# An antibody Fv against a TlpA-family protein: side chains at a mixed greasy and charged site

The site examined here poses two chemical problems at once. Part of it is a strand surface rich in aliphatic and aromatic side chains, which favors binder residues that are apolar and fill space. Beside it lie a helix and loops carrying lysines, an arginine and a glutamate, where a binder must match charge without burying it unpaired. The target is a TlpA disulfide reductase family protein from *Paenibacillus*, a group built on the thioredoxin fold. The binder is an antibody Fv. Every structure and every binding outcome below is computed, from scored models of the interface, and none is measured.

Target sequence: MQEGDKQYGVDGAREKPVILNFWASWCDPCQQEAPELNKLAMKYSKVLDVYGINVTSQDYKPNAERFVKKYMLTFPVLYDLKGQIFDKYNGAVFPTNVLIDKNGIISEIILGVLSAEELEKKIIALTGS

Starting Fv, heavy and light chains: VH: EVQLVESGGGLVKPGGSLKLSCAASGFTFSNLHMSWVRQSPEKRLEWVAEVEPIFGVSYYPDTLTGRFTISRDNAKNTLYLEMTSLRSEDTAMYYCASLTSSSSYWGQGTLVTVSA VL: DIVMTQSPSSLAVSVGEKVTMSCRSSQSLLYDDDEYGSPAWFQQKPGQSPKMLIYWASTRYSGVPDRFTGSGSGTDFTLTISSVQAEDLAVYYCKQSYNLYTFGGGTKLEIK

In silico complex, binder last:
């Protein structure tokens, strides 16, 4: 996003809401979250897009690739080599989940891991399921 | 079966332009970083561009910044490389690829020849 | 950029002989003792695209025969073919994955 105080999100209106999941391979809560987020991403795939954003500037890309392979992640993963995307979301902790509605507007920023039950409640509210 | 099929190569004069395409099948294209790697007549391999699957952000080596543009169309499972201001040293086989530290997928390549 | 230097540039051997080729990086590819940025080795047969043989310096890719062995750590890496076969005629490349991608210049293996 290049415009003033506008909240950074995806490019405007979309067919589905989006979760951006910021993670690092060395982060123990990220490792705990990964299997549950993967299950939920599959369960809600018709109504939700989940994107994994490895903050590679604070990680080591081969370890992050191993993480993706180990947990058999089914959603797209971006390796943010310079940390530019994480910085745009004012990122400070891992994991961070940014929930973005159909209009490209951030509805919530979740710092740290939630239980699978709590994360699912957030997904239901975000998608109207 | 993974398949990457490049097209769009050919003979071009210095200063000219070409746009390469790569049709992908047999895997979830929208999940993967995609790259172009070229191989010179001297058989040297050089990574020339990569595009991430989510926002379409592109990455280039410093030596090629400004002349090459990588892009992708996830709906069509297609990768592109637009090349401008071509020079004789750009003569190479151009491979569509997806590379990680532990895996690789490669196409068969498309030949670009830059000659007067 | 991380420079990968391969040697020799070419060699010729007879079937059944042992071949060793080297790959040296301009900086260590270890990160906190993790070797996952260490090189992959590729085989490119005439008229074909490269195929991965070894990754993370020493892990053999699926389907690759036991005669191919990768070794080394840090800056110095070796690919060994314990008993060369006729079908091993190829150019062999190393690639670092520590930061982006760079390839070595290749080692051409010819069969006498």
């Amino acid at each position: 996003m290049q415009e003033g105080d506008k909240q950074y999100g995806v490019d405007g209106a979309r067919e589905k809401p989006v979760i951006l999941n910021f993670w690092a391979s060395w982060c123990d809560p990220c490792q705990q979250e990964a299997p549950e987020l993967n299950k939920l991403a599959m369960k809600y795939s018709k109504v939700l897009d989940v994107y994994g954003i490895n903050v590679t500037s604070q990680d080591y890309k081969p370890n992050a690739e191993r993480f993706v392979k180990k947990y058999m992640l089914t959603f797209p993963v971006l390796y943010d080599l310079k940390g530019q995307i994480f910085d745009k979301y004012n990122g400070a902790v891992f994991p961070t989940n940014v929930l973005i509605d159909k209009n490209g507007i951030i509805s919530e920023i979740i710092l740290g891991v939630l239980s699978a039950e709590e994360l699912e409640k957030k997904i239901i509210a975000l998608t109207g399921s | 079966e993974v398949q990457l099929v490049e097209s769009g190569g050919g003979l071009v004069k210095p200063g000219g332009s070409l746009k390469l395409s790569c049709a992908a099948s047999g895997f979830t294209f929208s999940n993967l970083h995609m790259s172009w790697v070229r191989q010179s007549p001297e058989k040297r391999l050089e990574w020339v561009a990569e595009v991430e699957p989510i926002f379409g952000v592109s990455y280039y080596p410093d030596t090629l910044t400004g002349r090459f543009t990588i892009s992708r169309d996830n709906a069509k499972n297609t990768l592109y490389l637009e090349m401008t201001s071509l020079r004789s040293e750009d003569t190479a086989m151009y491979y569509c690829a997806s590379l990680t530290s532990s895996s690789s997928y490669w196409g068969q390549g498309t030949l670009v020849t830059v000659s007067a | 950029d991380i420079v990968m230097t391969q040697s020799p540039s070419s060699l010729a051997v007879s079937v059944g002989e042992k071949v060793t080729m080297s790959c040296r990086s301009s900086q260590s590819l270890l990160y906190d003792d993790d070797e996952y940025g260490s090189p992959a080795w590729f085989q490119q047969k005439p008229g074909q695209s490269p195929k991965m043989l070894i990754y993370w310096a020493s892990t053999r890719y699926s389907g690759v025969p036991d005669r191919f062995t990768g070794s080394g750590s840090g800056t110095d890496f070796t690919l060994t073919i314990s008993s060369v076969q006729a079908e091993d005629l190829a150019v062999y490349y190393c690639k670092q994955s520590y930061n982006l991608y760079t390839f070595g210049g290749g080692t051409k293996l010819e069969i006498k």

Residues are numbered sequentially along each chain. In the starting model, the heavy chain covers the greasy strands: I54 and F55 of CDR-H2 reach target residues L20, Y51, I53, V77 and L78. Heavy S101 of CDR-H3 hydrogen-bonds to target E65. The light chain sits over the target's Y60 loop and the helix bearing K61 and R66. Each variant below is built on the template, meaning the best design so far, and is compared with it.

## 1. Heavy E52->Y/light Y36->E

This variant carries two mutations. In the template, heavy E52 in CDR-H2 packs against target L78, while light Y36 in CDR-L1 lies on target P62 and R66 and hydrogen-bonds to R66. The pair comes out behind in the prediction, so the starting design remains the template. The model gives no reliable placement for either new side chain. One possible cause is the loss of the tyrosine's aromatic surface at P62 and R66, but the two mutations cannot be separated.

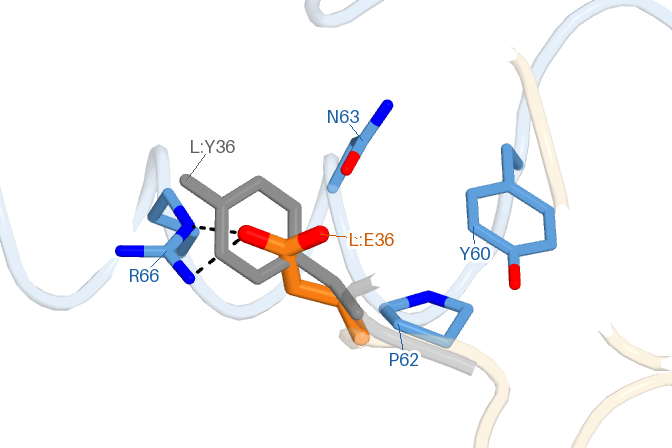
Light Y36->E near target residues Y60, P62, N63 and R66, with the old side chain in gray, the new one in orange and the target in blue. These views use one predicted model apiece and draw its polar contacts as dashes; the text follows the consensus of the predictions, so the two can differ.

## 2. Light W56->Q

Light W56, in CDR-L2, rests its large aromatic ring against target R66. Glutamine is smaller, polar and uncharged. The mutation is predicted to diminish binding, and the template is unchanged. The new contacts cannot be read with confidence. A plausible reason is that glutamine lacks the broad aromatic surface that tryptophan offers to the arginine.

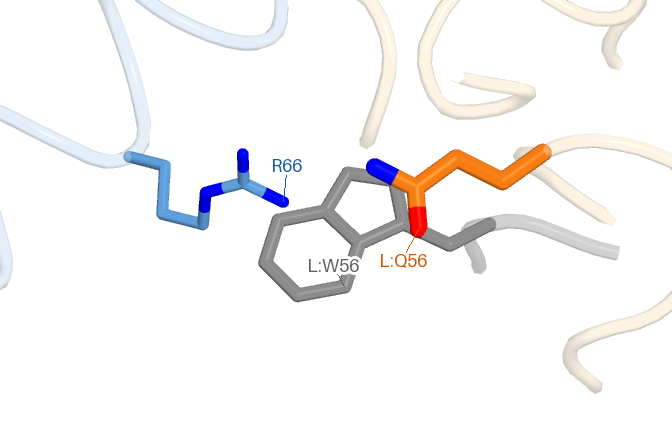
Light W56->Q beside target R66.

## 3. Heavy I54->D

Heavy I54, in CDR-H2, is buried among target Y51, P76, V77 and L78. The mutation replaces its branched aliphatic side chain with a shorter, negatively charged one. The variant is a poorer predicted binder and is not carried forward. Its pose is too uncertain to supply new contacts, but the likely problem is simple: a carboxylate is costly to bury among apolar side chains.

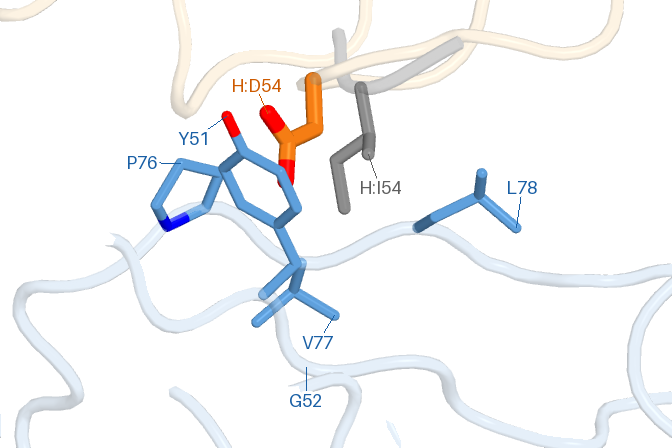
Heavy I54->D laid onto the earlier design's pose, near target residues Y51, G52, P76, V77 and L78.

## 4. Light L29->I

Light L29, in CDR-L1, makes only marginal contact with target Y60. Isoleucine has the same size and apolar character, and differs only in where its chain branches. Even so, computed binding goes down, and the template stands. With no trustworthy pose for the variant, and so little contact to begin with, the interface does not explain the result.

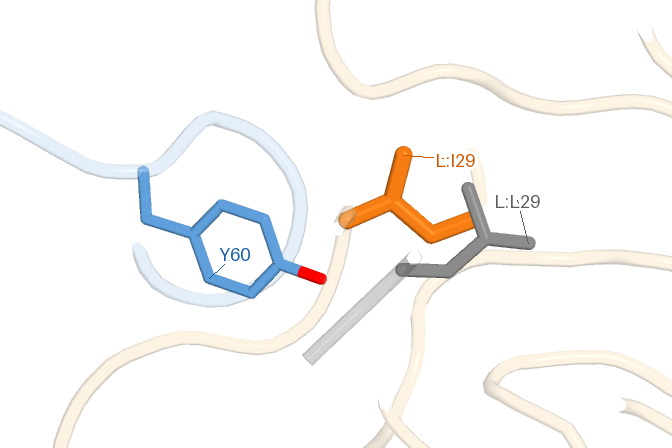
Light L29->I beside target Y60.

## 5. Heavy F55->V

Heavy F55, in CDR-H2, packs against target L20, I53, L78 and I85. Valine keeps the position apolar but gives up the aromatic ring and much of the volume. The modelled interaction gets weaker, leaving the template as it was. No dependable set of new contacts emerges. The loss probably reflects size, since valine is too small to cover the same group of apolar residues.

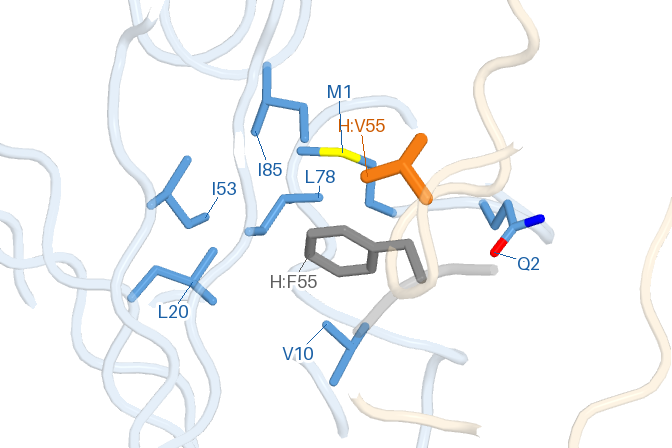
Heavy F55->V near target residues M1, Q2, V10, L20, I53, L78 and I85.

## 6. Light S97->D

Light S97, in CDR-L3, just grazes target P62. Aspartate adds a negative charge at this edge of the interface. The variant comes out far ahead in the prediction and becomes the new template.

The aspartate itself makes only slight contact, with target Y60 and P62. Elsewhere, light E35 forms a salt bridge with target R66, and the backbone of light Y36 hydrogen-bonds to R66. Against this, heavy F55 loses I53, light D34 loses its hydrogen bond to N63, and light Y36 leaves P62. The added negative charge may suit a surface that carries K61 and R66, though the direct contacts are too slight to account for so large a gain.

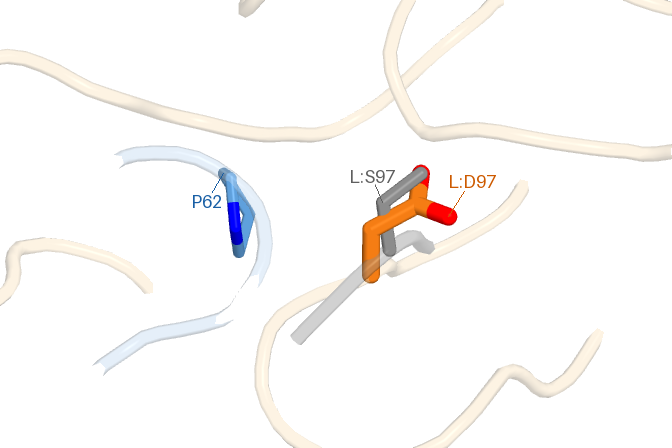
Light S97->D beside target P62.

## 7. Heavy S102->R

Heavy S102, in CDR-H3, has only light contact with target K69. Arginine is much longer and positively charged. The variant is predicted to bind less well than the template, which therefore keeps light D97 and heavy S102.

The arginine gains little, touching target V68 and K69 only lightly. Nearby, heavy T100 loses its packing on E65 and heavy S101 its packing on P62, while light W56 now reaches E65 and heavy F55 reaches Y89. A likely reason is that a positive charge is poorly placed next to a lysine.

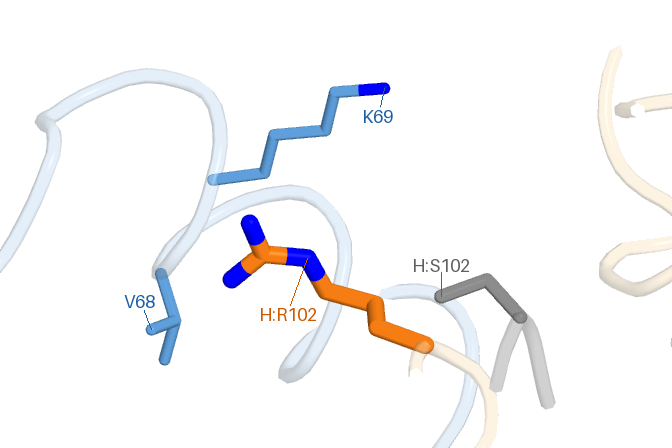
Heavy S102->R near target residues V68 and K69.

## 8. Heavy Y59->F

Heavy Y59, in CDR-H2, packs on target L81 and K82, and its side chain hydrogen-bonds to the backbone of L81. Phenylalanine keeps the ring but cannot make that hydrogen bond. This mutation is predicted to boost binding, and the template now carries heavy F59 along with light D97.

The new ring packs more widely, over target D80, L81, K82 and Q84. The backbone of neighboring heavy S58 gains a hydrogen bond to Q84, and heavy E50 now packs on L81. Some contacts are lost elsewhere, among them heavy F55 with I85 and heavy T100 with E65. The broader apolar contact probably outweighs the lost hydrogen bond.

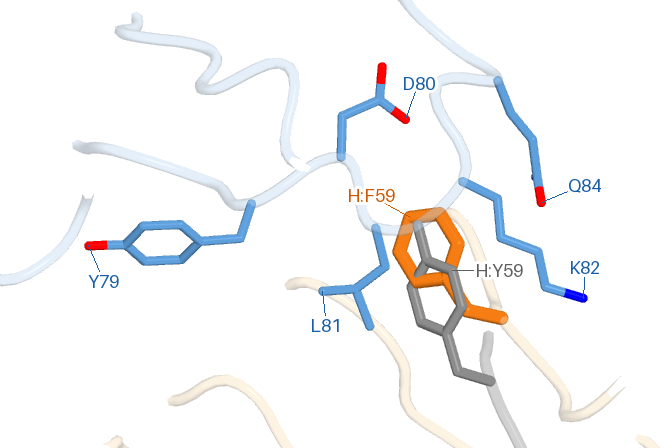
Heavy Y59->F near target residues Y79, D80, L81, K82 and Q84.

## 9. Light Y36->D/light Y98->H

Both mutations fall in the light chain. In the current template, the side chain of Y36 in CDR-L1 only brushes target R66, and Y98 in CDR-L3 packs on target Y60 and P62. Computed binding is essentially level with the template, which is kept.

The backbone of D36 still hydrogen-bonds to R66. H98 holds on to Y60 but gives up P62, as might be expected of a smaller ring. Any gain from one mutation could be hiding a cost from the other.

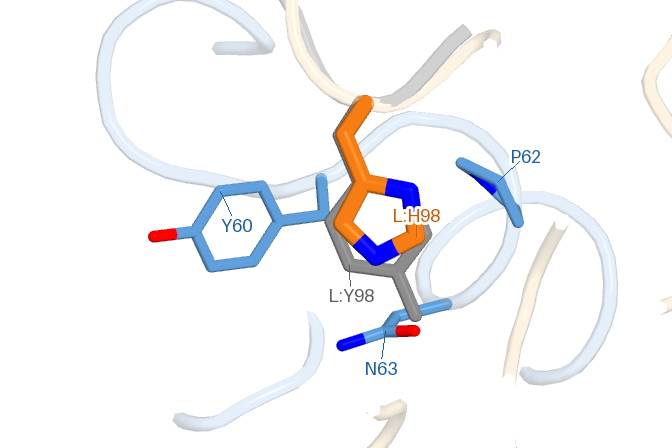
Light Y98->H near target residues Y60, P62 and N63.

## 10. Heavy I54->L/light Y36->E

Heavy I54 packs on target Y51, P76 and L78 in this template, and light Y36 has slight contact with R66. Leucine is a conservative replacement for isoleucine, whereas glutamate replaces an aromatic ring with a charge. Together they make a poorer predicted binder, and neither is carried forward.

Leucine keeps Y51 and L78 but loses P76, and glutamate touches R66 no more than tyrosine does. Heavy E52 shifts from L78 to I85, while heavy P53 gains L78 and heavy F55 gains I85. The different branching of leucine may fit the apolar pocket less well, but the paired mutation leaves this open.

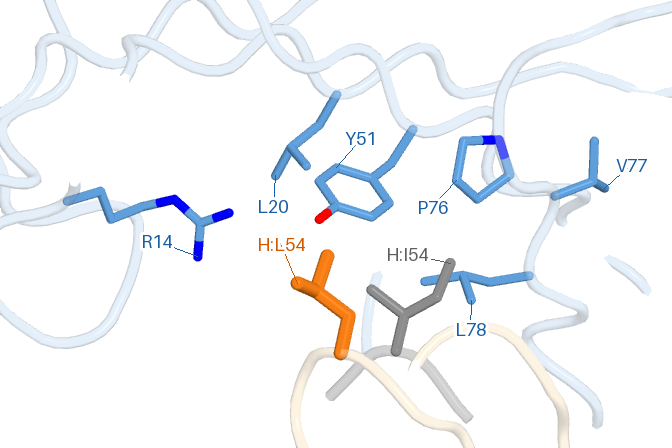
Heavy I54->L near target residues R14, L20, Y51, P76, V77 and L78.

## 11. Heavy H33->E/light L100->T

Heavy H33, in CDR-H1, packs on target L78 and Y79, and its side chain hydrogen-bonds to the backbone of Y79. Light L100, in CDR-L3, packs on target L81 and K82. The double variant comes out ahead in the prediction, so both mutations join the template.

Heavy E33 keeps its packing on Y79 and forms a salt bridge with target K61, although it also sits close to the like charge of E65. Light T100 retains K82 but not L81, which heavy W47 now covers. The backbone of light L29 also gains a hydrogen bond to Y60. The salt bridge is the most obvious source of the gain, but the share of each mutation is unknown.

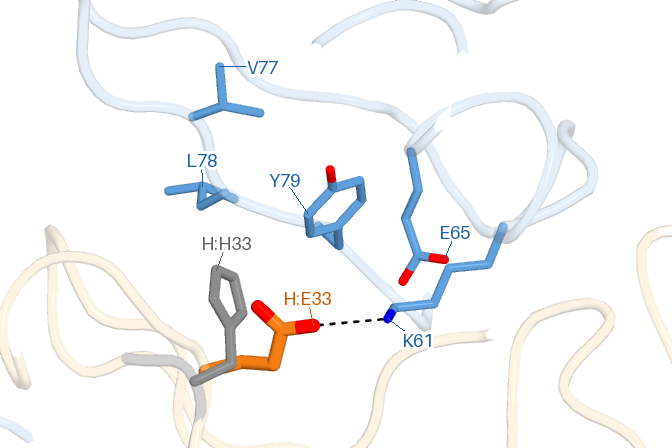
Heavy H33->E near target residues K61, E65, V77, L78 and Y79.

## 12. Heavy S101->D/light N99->R

Heavy S101, in CDR-H3, packs on target P62 and hydrogen-bonds to E65 through both backbone and side chain. Light N99, in CDR-L3, packs on target T56. With both mutations in place, the modelled interaction gets weaker, and the template keeps S101 and N99.

Heavy D101 retains only the backbone hydrogen bond, with its negative charge now close to that of E65. Light R99 does find partners: it packs on S57 and hydrogen-bonds to the backbone of S57 and D59. Repulsion between D101 and E65 is the likelier cause, though the pair does not prove it.

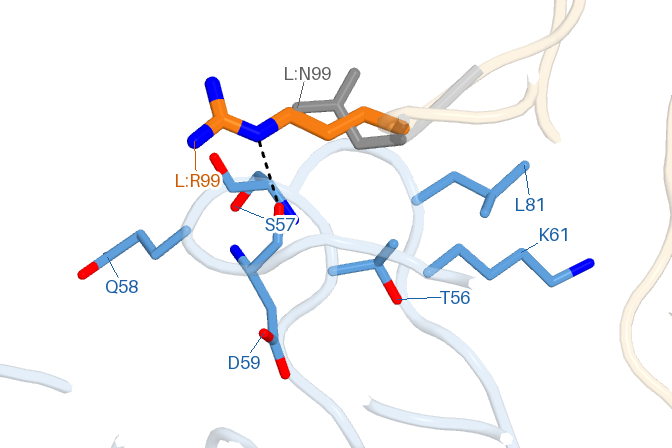
Light N99->R near target residues T56, S57, Q58, D59, K61 and L81.

## 13. Heavy P53->E

Heavy P53, in CDR-H2, lies at the margin of target V77 and L78. Glutamate puts a flexible, charged side chain there. The variant falls far behind the template in predicted binding and is set aside.

E53 keeps only a faint contact with V77. In the light chain, the backbone hydrogen bonds from L29 and G37 to Y60 disappear, as does the packing of Y31 on Y60. A charge beside apolar V77 and L78 is probably unfavorable, yet these contacts do not fully explain so large a drop.

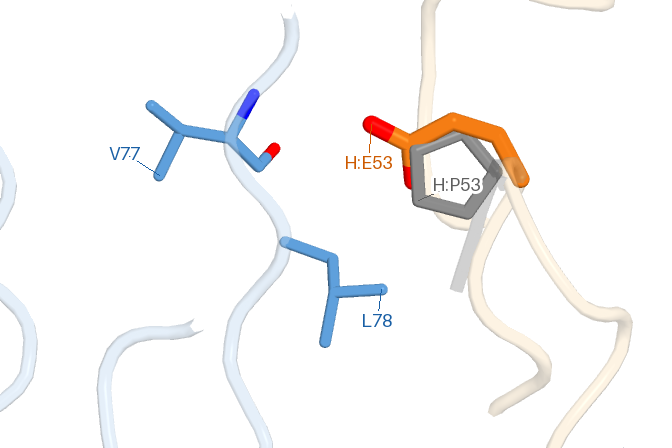
Heavy P53->E near target residues V77 and L78.

## 14. Light N99->K

This mutation places a lysine at light N99, which packs on target T56 in the template. The variant is predicted to bind about as well as the template, which is retained.

K99 packs on Y60, and its side chain hydrogen-bonds to the backbone of S57 and D59. Light Y31 and Y98 pick up R66 and P62, but the backbone hydrogen bonds from light L29 and G37 to Y60 are lost. The new polar contacts may simply offset those losses.

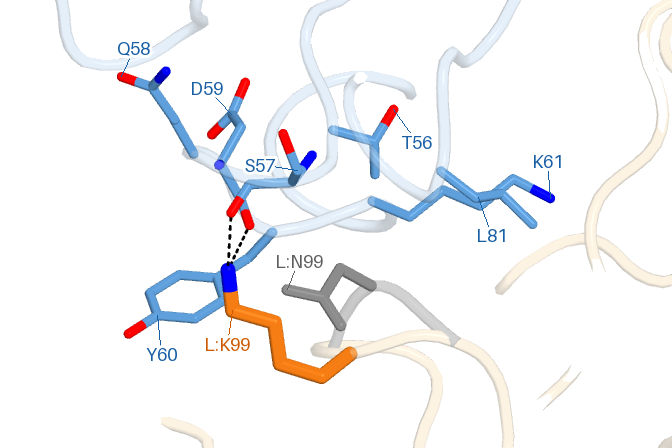
Light N99->K near target residues T56, S57, Q58, D59, Y60, K61 and L81.

## The final template and what this target wants

The best design overall is the template from the heavy H33->E/light L100->T variant, which also carries light S97->D and heavy Y59->F. It is predicted to bind far better than the starting Fv.

Final Fv, heavy and light chains: VH: EVQLVESGGGLVKPGGSLKLSCAASGFTFSNLEMSWVRQSPEKRLEWVAEVEPIFGVSFYPDTLTGRFTISRDNAKNTLYLEMTSLRSEDTAMYYCASLTSSSSYWGQGTLVTVSA VL: DIVMTQSPSSLAVSVGEKVTMSCRSSQSLLYDDDEYGSPAWFQQKPGQSPKMLIYWASTRYSGVPDRFTGSGSGTDFTLTISSVQAEDLAVYYCKQDYNTYTFGGGTKLEIK

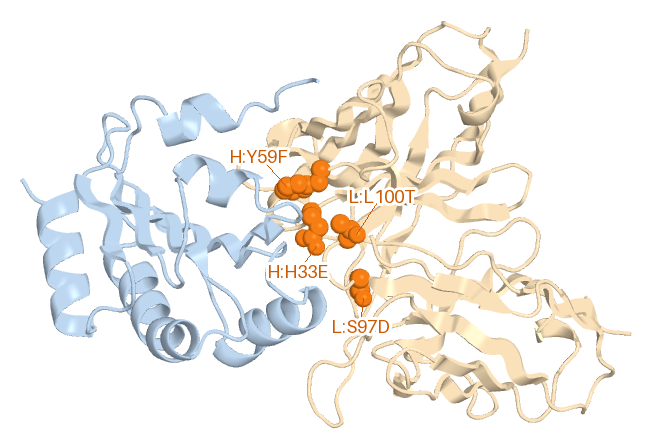
The whole final complex, with the target in pale blue, the binder in pale orange and the side chains that differ from the start as orange spheres.

The predictions favor an apolar, well-filled CDR-H2 against the target's strands. Heavy 55 wants a large aromatic side chain, since valine falls behind. Heavy 54 wants an apolar one: aspartate is predicted to weaken binding, and leucine does no better than isoleucine in the one pair that tests it. Heavy 59 does best as phenylalanine, spread over D80, L81, K82 and Q84. Heavy 53 should stay free of a glutamate.

Around the helix, charge has to be placed by its neighbors. Acidic residues appear useful near K61 and R66, as with heavy E33, light E35 and light D97, although E33 arrives together with T100 and D97 makes little direct contact. Near E65, a small hydrogen-bonding residue such as heavy S101 looks safer than an acid, and near K69 an arginine at heavy 102 is disfavored. On the light chain, W56 should keep its aromatic surface over R66, and L29 is best left alone for reasons the model does not show. Light 99 tolerates lysine without gain. Light 36 remains unsettled, because its acidic replacements are tested only in pairs.